Researcher: The target is a DUF447 family protein from Haloquadratum: MTDTSTAWPVGLRGVTESIVTTHGPNDRWNAAALGLHAPDPHPGQKSDHTSDNKNVDSTQDSSKSYDSGTTAVKTSTEAKSGAESTNRSIITATTWGNTRTRRNFHREGGGVIQFVSDPRAFVAAATTIYEVDEPVLDTAHAWAEVTAERLEQGERGGTQWEQWAIQPVETGVIDRTVPTINRGFAAVIDATVAASRLNVASYDTDTLLDRLRYFAETVDRCGGPREQAAFAQLDSVTEWRSQVDEPEAIPVFDE

The starting design is a 65-residue minibinder: MDEYGFDDEEREDVQRRLDAAAEEYAFDADAKYEGLKQAFKDFLHDHGLPINKNVDEWVDEYLAQ

Predicted starting complex, target first:
């Protein structure tokens, strides 16, 4: 067989945020955020001990540390020791904890990746228990049915993690759009990440709250109605505003 | 359990954790309440479930059973 691989329906580089639906034991589909890590464009091995100077351009840690939200933690990192480089042109993702995604990957061997531009769908998948009756969300621009094979596992800060090789087996494109850069959309994504860490002891709460304030201001200046509604949903789930000084000075949005 | 949306594995685990905390702190009501809150937070964290404003309400519901 000369080529059995299916191409991804979108370009993937660095970490691409997606929503994965996985079939649960209750015959419904769990939707959760999943960061897709593309392989390093330079083949795996690197002398990371490069000088710490003048390398603002070389992001040695681009694919590894980006989704590992514990880099700001004082606890040491672990895992990965003994694991070979993942430079084999495969997309990977990591599940943190005994999540429904992890359990469903083990039970079903895969799921369906969605690529969306609606920030409200991402916030729902990242911050709520979100189940649907069909594997492809109404808001998806493209989807990929994937297999998930576990590459390795470990533990960091008391949380078990598993790394998965994610390979498409069937794909579809529902709506092609010209890519644009909306700073409010990006702010919602990053706010969601910051908020997900607020009650995790290994993270500095004041730093996360400062980030949330900054992202609210960015959404106010740069977001459209969907971004503002998504941020309002994030507000309702996390109640982060009760923890900041002078919360009335921070922009507030309607859903 | 109520409409919190937990699946069977999650419900079994949270019940196990809450029962263990209640037994450990059976003779000190304030320690019991705080222990139940911590057990619930640990449960949410270990399953990647969102921690939200309902922790006190969920502990209150557990104690009312």
């Amino acid at each position: 067989m000369t080529d059995t691989s299916t191409a991804w329906p979108v370009g993937l580089r660095g970490v691409t945020e997606s929503i994965v639906t996985t079939h649960g034991p209750n015959d419904r589909w769990n939707a959760a955020a999943l960061g897709l890590h593309a392989p390093d464009p330079h083949p795996g091995q690197k002398s990371d001990h490069t000088s710490d100077n003048k390398n603002v351009d070389s992001t040695q840690d681009s694919s590894k540390s980006y989704d590992s939200g514990t880099t700001a933690v004082k606890t040491s990192t672990e895992a990965k020791s003994g694991a070979e480089s993942t430079n084999r042109s495969i997309i990977t993702a990591t599940t943190w904890g005994n999540t429904r995604t992890r359990r469903n990957f083990h039970r079903e061997g895969g799921g369906v990746i969605q690529f969306v531009s609606d920030p409200r769908a991402f916030v729902a998948a990242a911050t709520t228990i979100y189940e649907v009756d069909e594997p492809v969300l109404d808001t998806a621009h493209a989807w990929a049915e994937v297999t998930a094979e576990r590459l390795e596992q470990g533990e960091r800060g008391g949380t078990q993690w598993e790394q998965w090789a994610i390979q498409p087996v069937e794909t579809g494109v529902i709506d092609r759009t010209v890519p644009t850069i909306n700073r409010g959309f990006a702010a919602v994504i990053d706010a969601t990440v910051a908020a997900s860490r607020l009650n995790v002891a290994s993270y500095d709460t004041d730093t996360l709250l400062d980030r949330l304030r900054y992202f609210a201001e960015t959404v106010d200046r740069c977001g459209g109605p969907r971004e503002q509604a998504a941020f309002a949903q994030l507000d309702s789930v996390t109640e982060w505003r009760s923890q900041v000084d002078e919360p009335e000075a921070i922009p507030v949005f309607d859903e | 359990m109520d409409e919190y949306g937990f699946d069977d594995e999650e419900r079994e685990d949270v019940q196990r954790r809450l029962d263990a905390a209640a037994e450990e702190y059976a003779f000190d009501a304030d320690a019991k309440y705080e222990g139940l809150k911590q057990a619930f937070k640990d449960f949410l964290h270990d399953h990647g479930l969102p921690i939200n404003k309902n922790v006190d309400e969920w502990v209150d519901e557990y104690l009312a059973q």

Modeller: All structures and effects on binding here are computed predictions, not measurements.

Researcher: Consider Ile51Leu, at a binder loop residue that grazes target Asn199 and Val237. Does it raise, lower or preserve binding?

Modeller: It is predicted to preserve it. The binder shifts, and leucine brushes only target Asn199. These similarly sized hydrophobic side chains seem interchangeable here, and Ile51 stays.

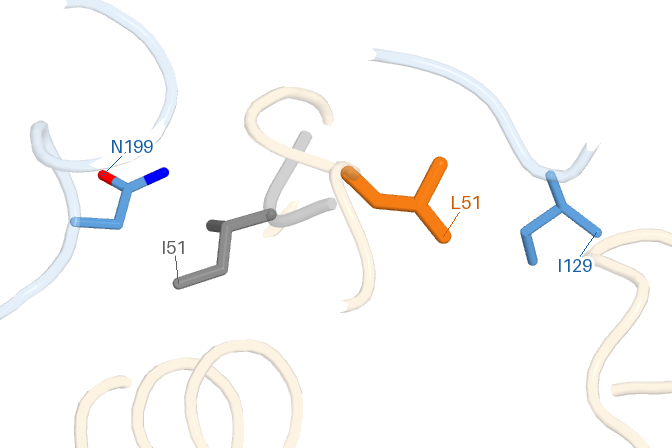
Ile51Leu near target Ile129 and Asn199, with the old side chain gray, the new one orange and target residues blue. In every panel, a dashed line is a polar contact in that particular model; the text follows the consensus of the predictions, so the two can differ.

Researcher: In the binder, Glu10 in helix 1 forms salt bridges with target Arg100 and Arg103, while His47 in helix 2 hydrogen-bonds to target Arg103 and the Asn98 backbone. True or false: Glu10Lys+His47Asn binds about as well as the start?

Modeller: False; predicted binding is far worse, with no reliable placement on the target. Lysine probably repels the arginines, and asparagine may not reach histidine's partners, but the two effects cannot be separated.

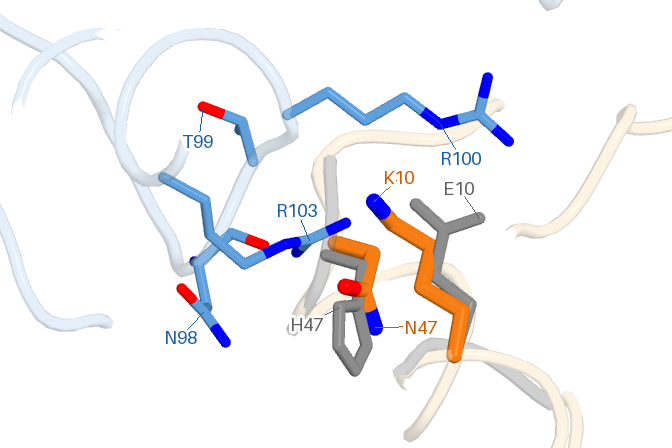
Glu10Lys+His47Asn overlaid on the earlier pose, with target Asn98, Arg100 and Arg103.

Researcher: The backbone of binder loop residue Gly5 hydrogen-bonds to target Arg100, and Asp46 in helix 2 pairs backbones with target Asn98. Does Gly5Leu+Asp46Pro retain, exceed or fall short of the starting binding?

Modeller: It falls short in the prediction, and its position is uncertain. Proline lacks an amide hydrogen and could distort the helix end, while leucine could restrict the loop. Either might be responsible.

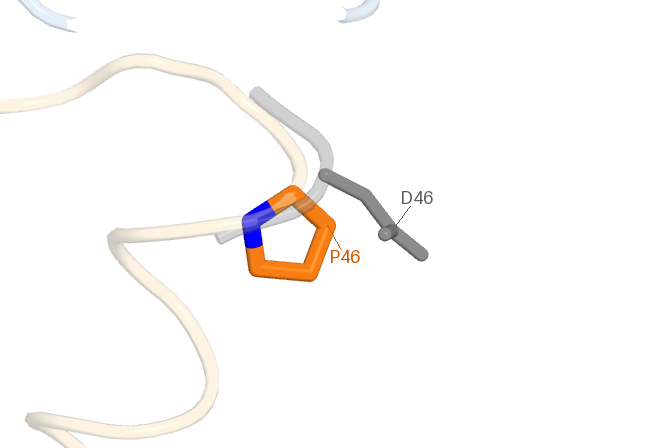
The Asp46Pro site on the binder.

Researcher: Glu34, in binder helix 2, has no steady contact with the target. Is binding enhanced by Glu34Lys?

Modeller: No, modelled binding is essentially unaltered. Lysine finds no steady partner either, which may explain why reversing the charge matters little, although binder Lys53 loses contact with target Glu239. The start remains the best design so far.

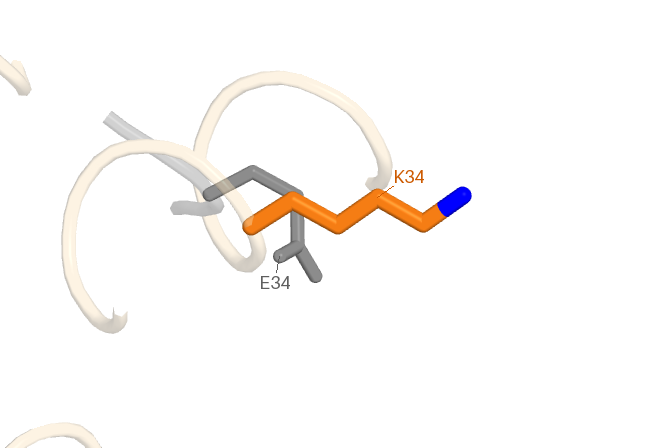
The Glu34Lys site on the binder.

Researcher: Would Asp46Asn, at the binder residue that pairs backbones with target Asn98, be expected to raise or lower binding?

Modeller: Raise it, most likely, so it is carried forward. The same backbone bond persists, so contacts don't explain the gain. Removing a negative charge near the helix's C-terminal end may steady that segment.

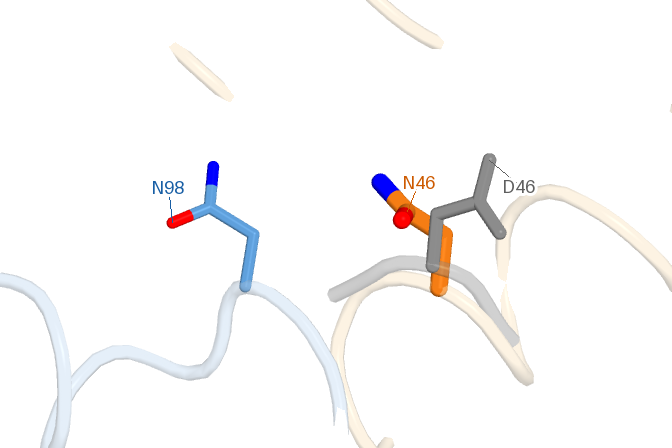
Asp46Asn beside target Asn98.

Researcher: Consider His45Thr+His47Gln in binder helix 2. His45 hydrogen-bonds to target Thr159 and rests against target Val200, while His47 bonds to target Asn98 and Arg103. Is binding raised, lowered or preserved?

Modeller: Sharply lowered, by prediction, with no dependable bound arrangement. Threonine is shorter and less suited to a helix, and neither replacement offers a flat ring, so either could spoil the fit.

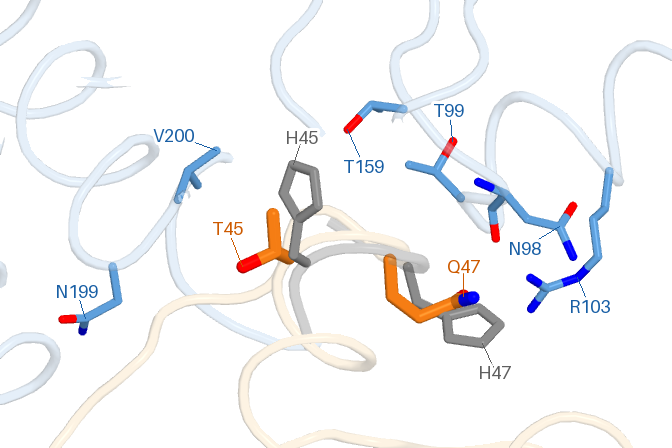
His45Thr+His47Gln overlaid on the earlier pose, with target Asn98, Arg103, Thr159 and Val200.

Researcher: Binder loop residue Tyr4 lightly touches target Ile129. True or false: the Tyr4Phe mutant and the best design so far bind about equally?

Modeller: True, as modelled. Phenylalanine keeps that light touch, although the binder shifts and its His47 loses the bond to target Arg103. The hydroxyl seems dispensable, but Tyr4 stays.

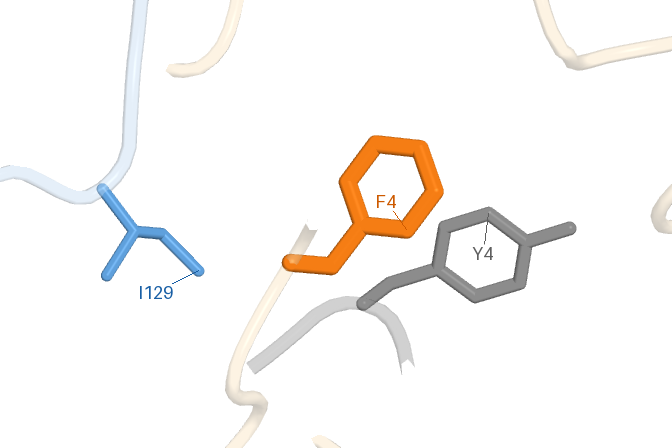
Tyr4Phe beside target Ile129.

Researcher: In the binder's loops, Asp7 forms salt bridges with target Arg100 and Arg103, and Pro50 sits against target Thr127. Does Asp7Gln+Pro50His retain, exceed or fall short of the binding of the best design so far?

Modeller: It is predicted to fall far short, without a trustworthy docking position. Neutral glutamine cannot form salt bridges, a plausible cause, though histidine may also fit poorly.

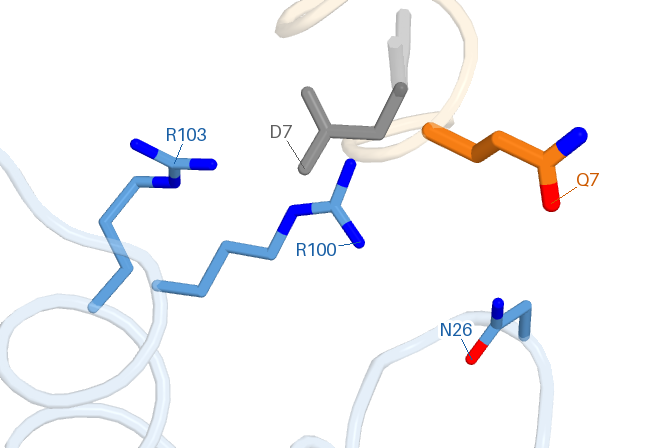
Asp7Gln overlaid on the earlier pose, with target Asn26, Arg100 and Arg103.

Researcher: Is binding enhanced by Pro50Val, which replaces that same proline against target Thr127?

Modeller: Yes, predicted binding is enhanced, and Val50 joins Asn46 in the best design so far. Valine forms a backbone-to-backbone hydrogen bond with target Thr127 and nestles against target Thr127, Ala195 and Ser196. Unlike proline, it has an amide hydrogen to donate, which probably helps alongside the broader packing.

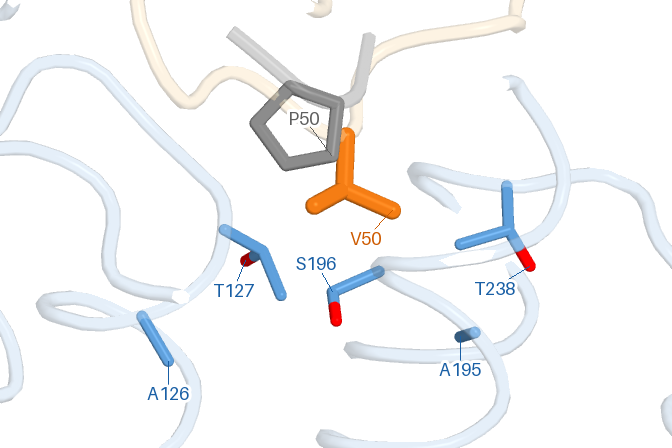
Pro50Val among target Thr127, Ala195 and Ser196.

Researcher: Binder loop residue Phe6 lies against target Ile129. Would Phe6Asn be expected to raise or lower binding?

Modeller: Lower it, most likely by a lot. The mutant cannot be placed with confidence. A small polar amide is presumably a poor cover for isoleucine's hydrophobic surface.

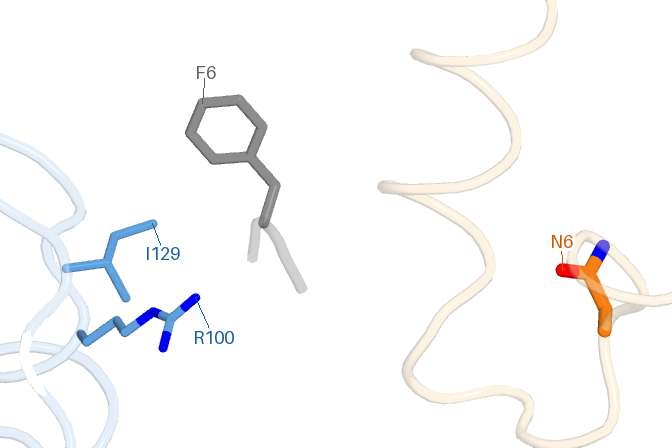
Phe6Asn overlaid on the earlier pose, with target Arg100 and Ile129.

Researcher: Consider Phe6Ile, at the same contact with target Ile129. Does it raise, lower or preserve binding?

Modeller: It lowers computed binding, though less than asparagine does. Isoleucine only skims target Arg100 and Ile129. Together, these mutants suggest that hydrophobicity helps but the ring's reach and shape matter too. Phe6 stays.

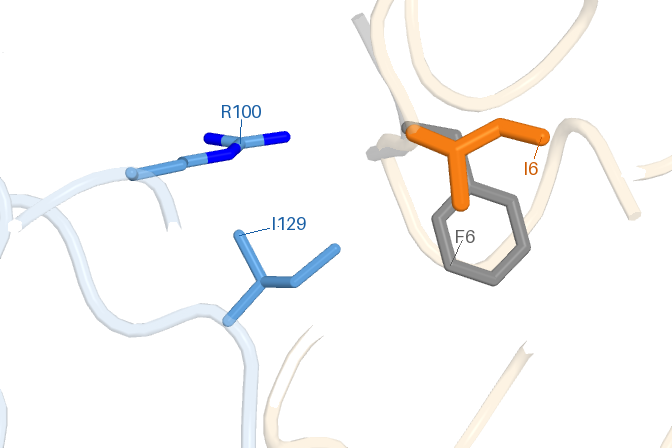
Phe6Ile near target Arg100 and Ile129.

Researcher: Binder Ile51 now leans on target Thr128. True or false: Ile51Ala binds about as well as the best design so far?

Modeller: False; it is predicted to bind worse. Alanine loses that packing and merely grazes target Val237. Since leucine is tolerated in the starting design, this position appears to need some bulk.

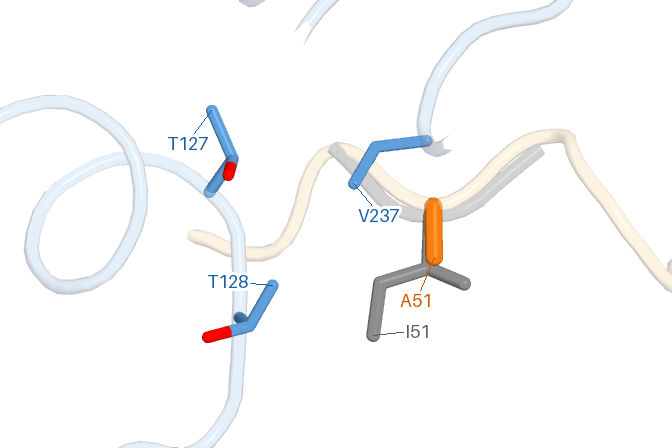
Ile51Ala near target Thr127, Thr128 and Val237.

Researcher: Glu9 in binder helix 1 hydrogen-bonds to target Asn98 and forms a salt bridge with target Arg103. Lys53 in helix 3 lies against target Glu239. Does Glu9Tyr+Lys53Gln retain, exceed or fall short of the current binding?

Modeller: It falls far short in the prediction, and no convincing complex emerges. Both mutations remove a charge beside an opposite one on the target, so either could contribute.

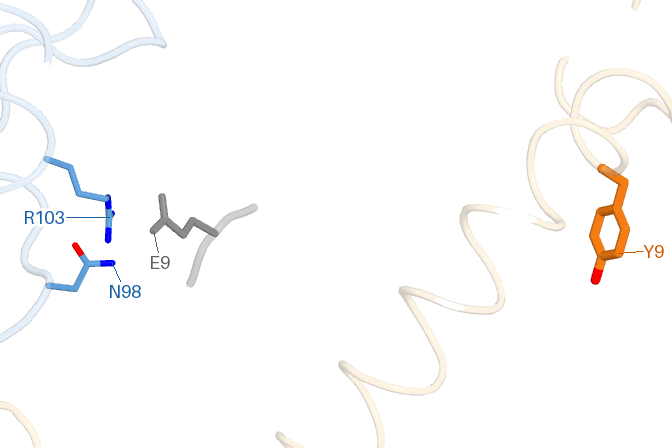
Glu9Tyr overlaid on the earlier pose, with target Asn98 and Arg103.

Researcher: Gly48, in the loop after binder helix 2, makes glancing contact with target Asp67, Thr99 and Ala126. Is binding enhanced by Gly48Asn?

Modeller: No, modelled binding is greatly diminished. Asparagine brushes target Ser62, Ser63, Trp96, Thr99 and Ala126. Such faint contacts don't explain the drop; perhaps the turn needs glycine's small size or backbone freedom.

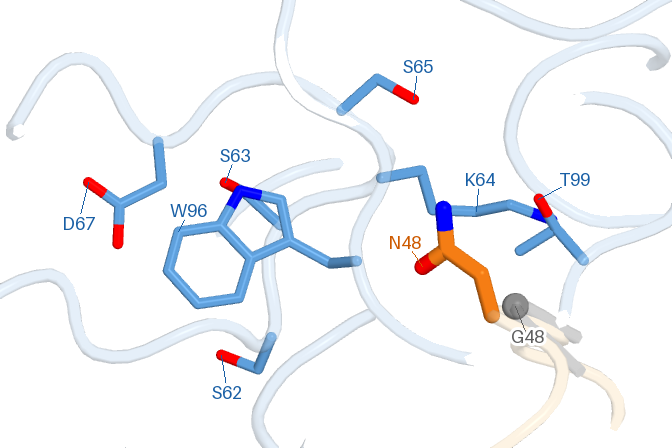
Gly48Asn near target Ser62, Ser63, Asp67, Trp96 and Thr99.

Researcher: Binder Glu10 pairs with target Arg100 and Arg103, and Ile51 rests on target Thr128. Would Glu10Trp+Ile51Ala be expected to raise or lower binding?

Modeller: Lower it, most likely severely, leaving the binding position unresolved. Ile51Ala alone costs less, which suggests that trading the acid for a bulky neutral ring adds harm.

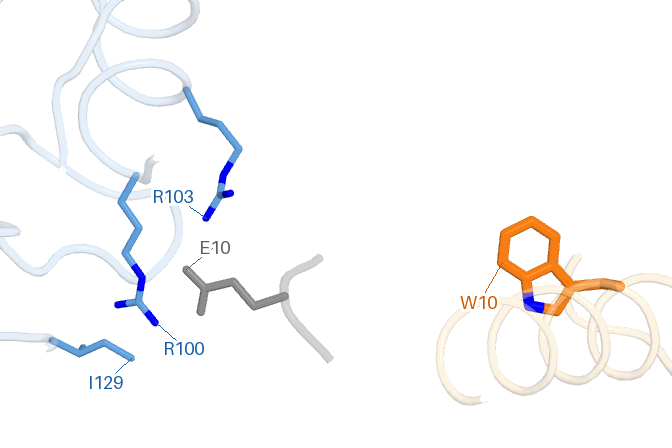
Glu10Trp overlaid on the earlier pose, with target Arg100, Arg103 and Ile129.

Researcher: Consider Lys41Tyr+Val50Gln. Lys41 in binder helix 2 lies against target Asn199, while Val50 has its backbone bond and packing at target Thr127, Ala195 and Ser196. Is binding raised, lowered or preserved?

Modeller: Greatly raised, by prediction, and both mutations are carried forward. Tyr41 still meets target Asn199. Gln50 keeps valine's contacts and adds a hydrogen bond to the backbone of target Ser196, while binder Gln38 gains one to the backbone of target Asn199. These bonds plausibly help, but neither mutation can be credited alone.

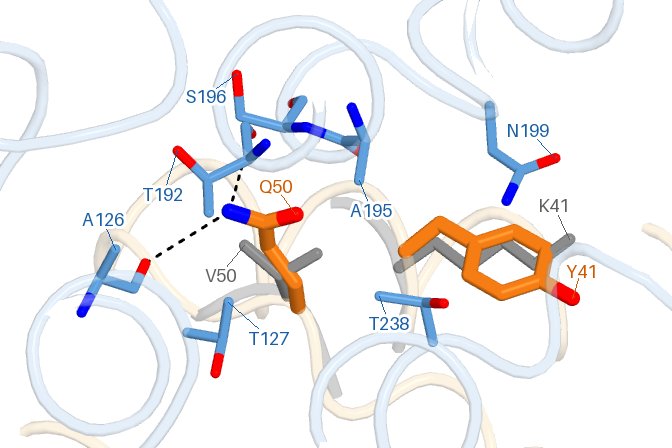
Lys41Tyr+Val50Gln among target Thr127, Ala195, Ser196 and Asn199.

Researcher: Asn54 in binder helix 3 has no lasting target contact. True or false: the Asn54Tyr mutant and the best design so far bind about equally?

Modeller: False; the mutant is predicted to bind better and is kept. Tyrosine has no lasting partner on the target either, so contacts leave this gain unexplained.

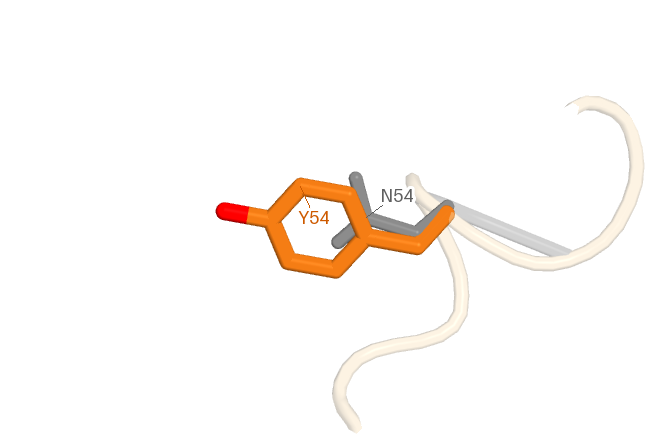
The Asn54Tyr site on the binder.

Researcher: Which design ranks highest overall?

Modeller: The one carrying Lys41Tyr+Asp46Asn+Pro50Gln+Asn54Tyr, with a confidently modelled interface and far better predicted binding than the start: MDEYGFDDEEREDVQRRLDAAAEEYAFDADAKYEGLKQAFYDFLHNHGLQINKYVDEWVDEYLAQ

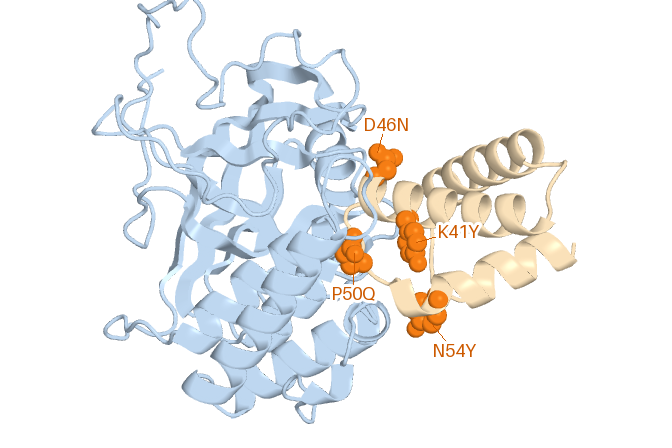
The final complex, with the target pale blue, the binder pale orange and side chains that differ from the start as orange spheres.

Researcher: What does this target want from a binder?

Modeller: The predictions favor acids at binder positions 7, 9 and 10, facing target Arg100 and Arg103, beside a phenylalanine at 6 covering target Ile129. They also favor keeping binder His45 against target Val200 and His47 against target Asn98. The evidence for these acids and histidines comes from double mutants, so their individual worth is less certain.

At binder position 46, neutral asparagine is preferred to aspartate. The following loop does best with glycine at 48, a bulky aliphatic residue at 51, and a residue at 50 that can pair backbones with target Thr127. Glutamine there also bonds to target Ser196 and ranks highest in company with Tyr41, which meets target Asn199. In the final model, binder Asn52 and Lys53 pair backbones with target Val237, and tyrosine is favored at 54 for no evident reason.

The predictions argue against neutralizing or reversing the acidic cluster, shrinking the hydrophobic side chains at 6 or 51, giving 48 a side chain such as asparagine and, more tentatively, placing proline at the end of helix 2.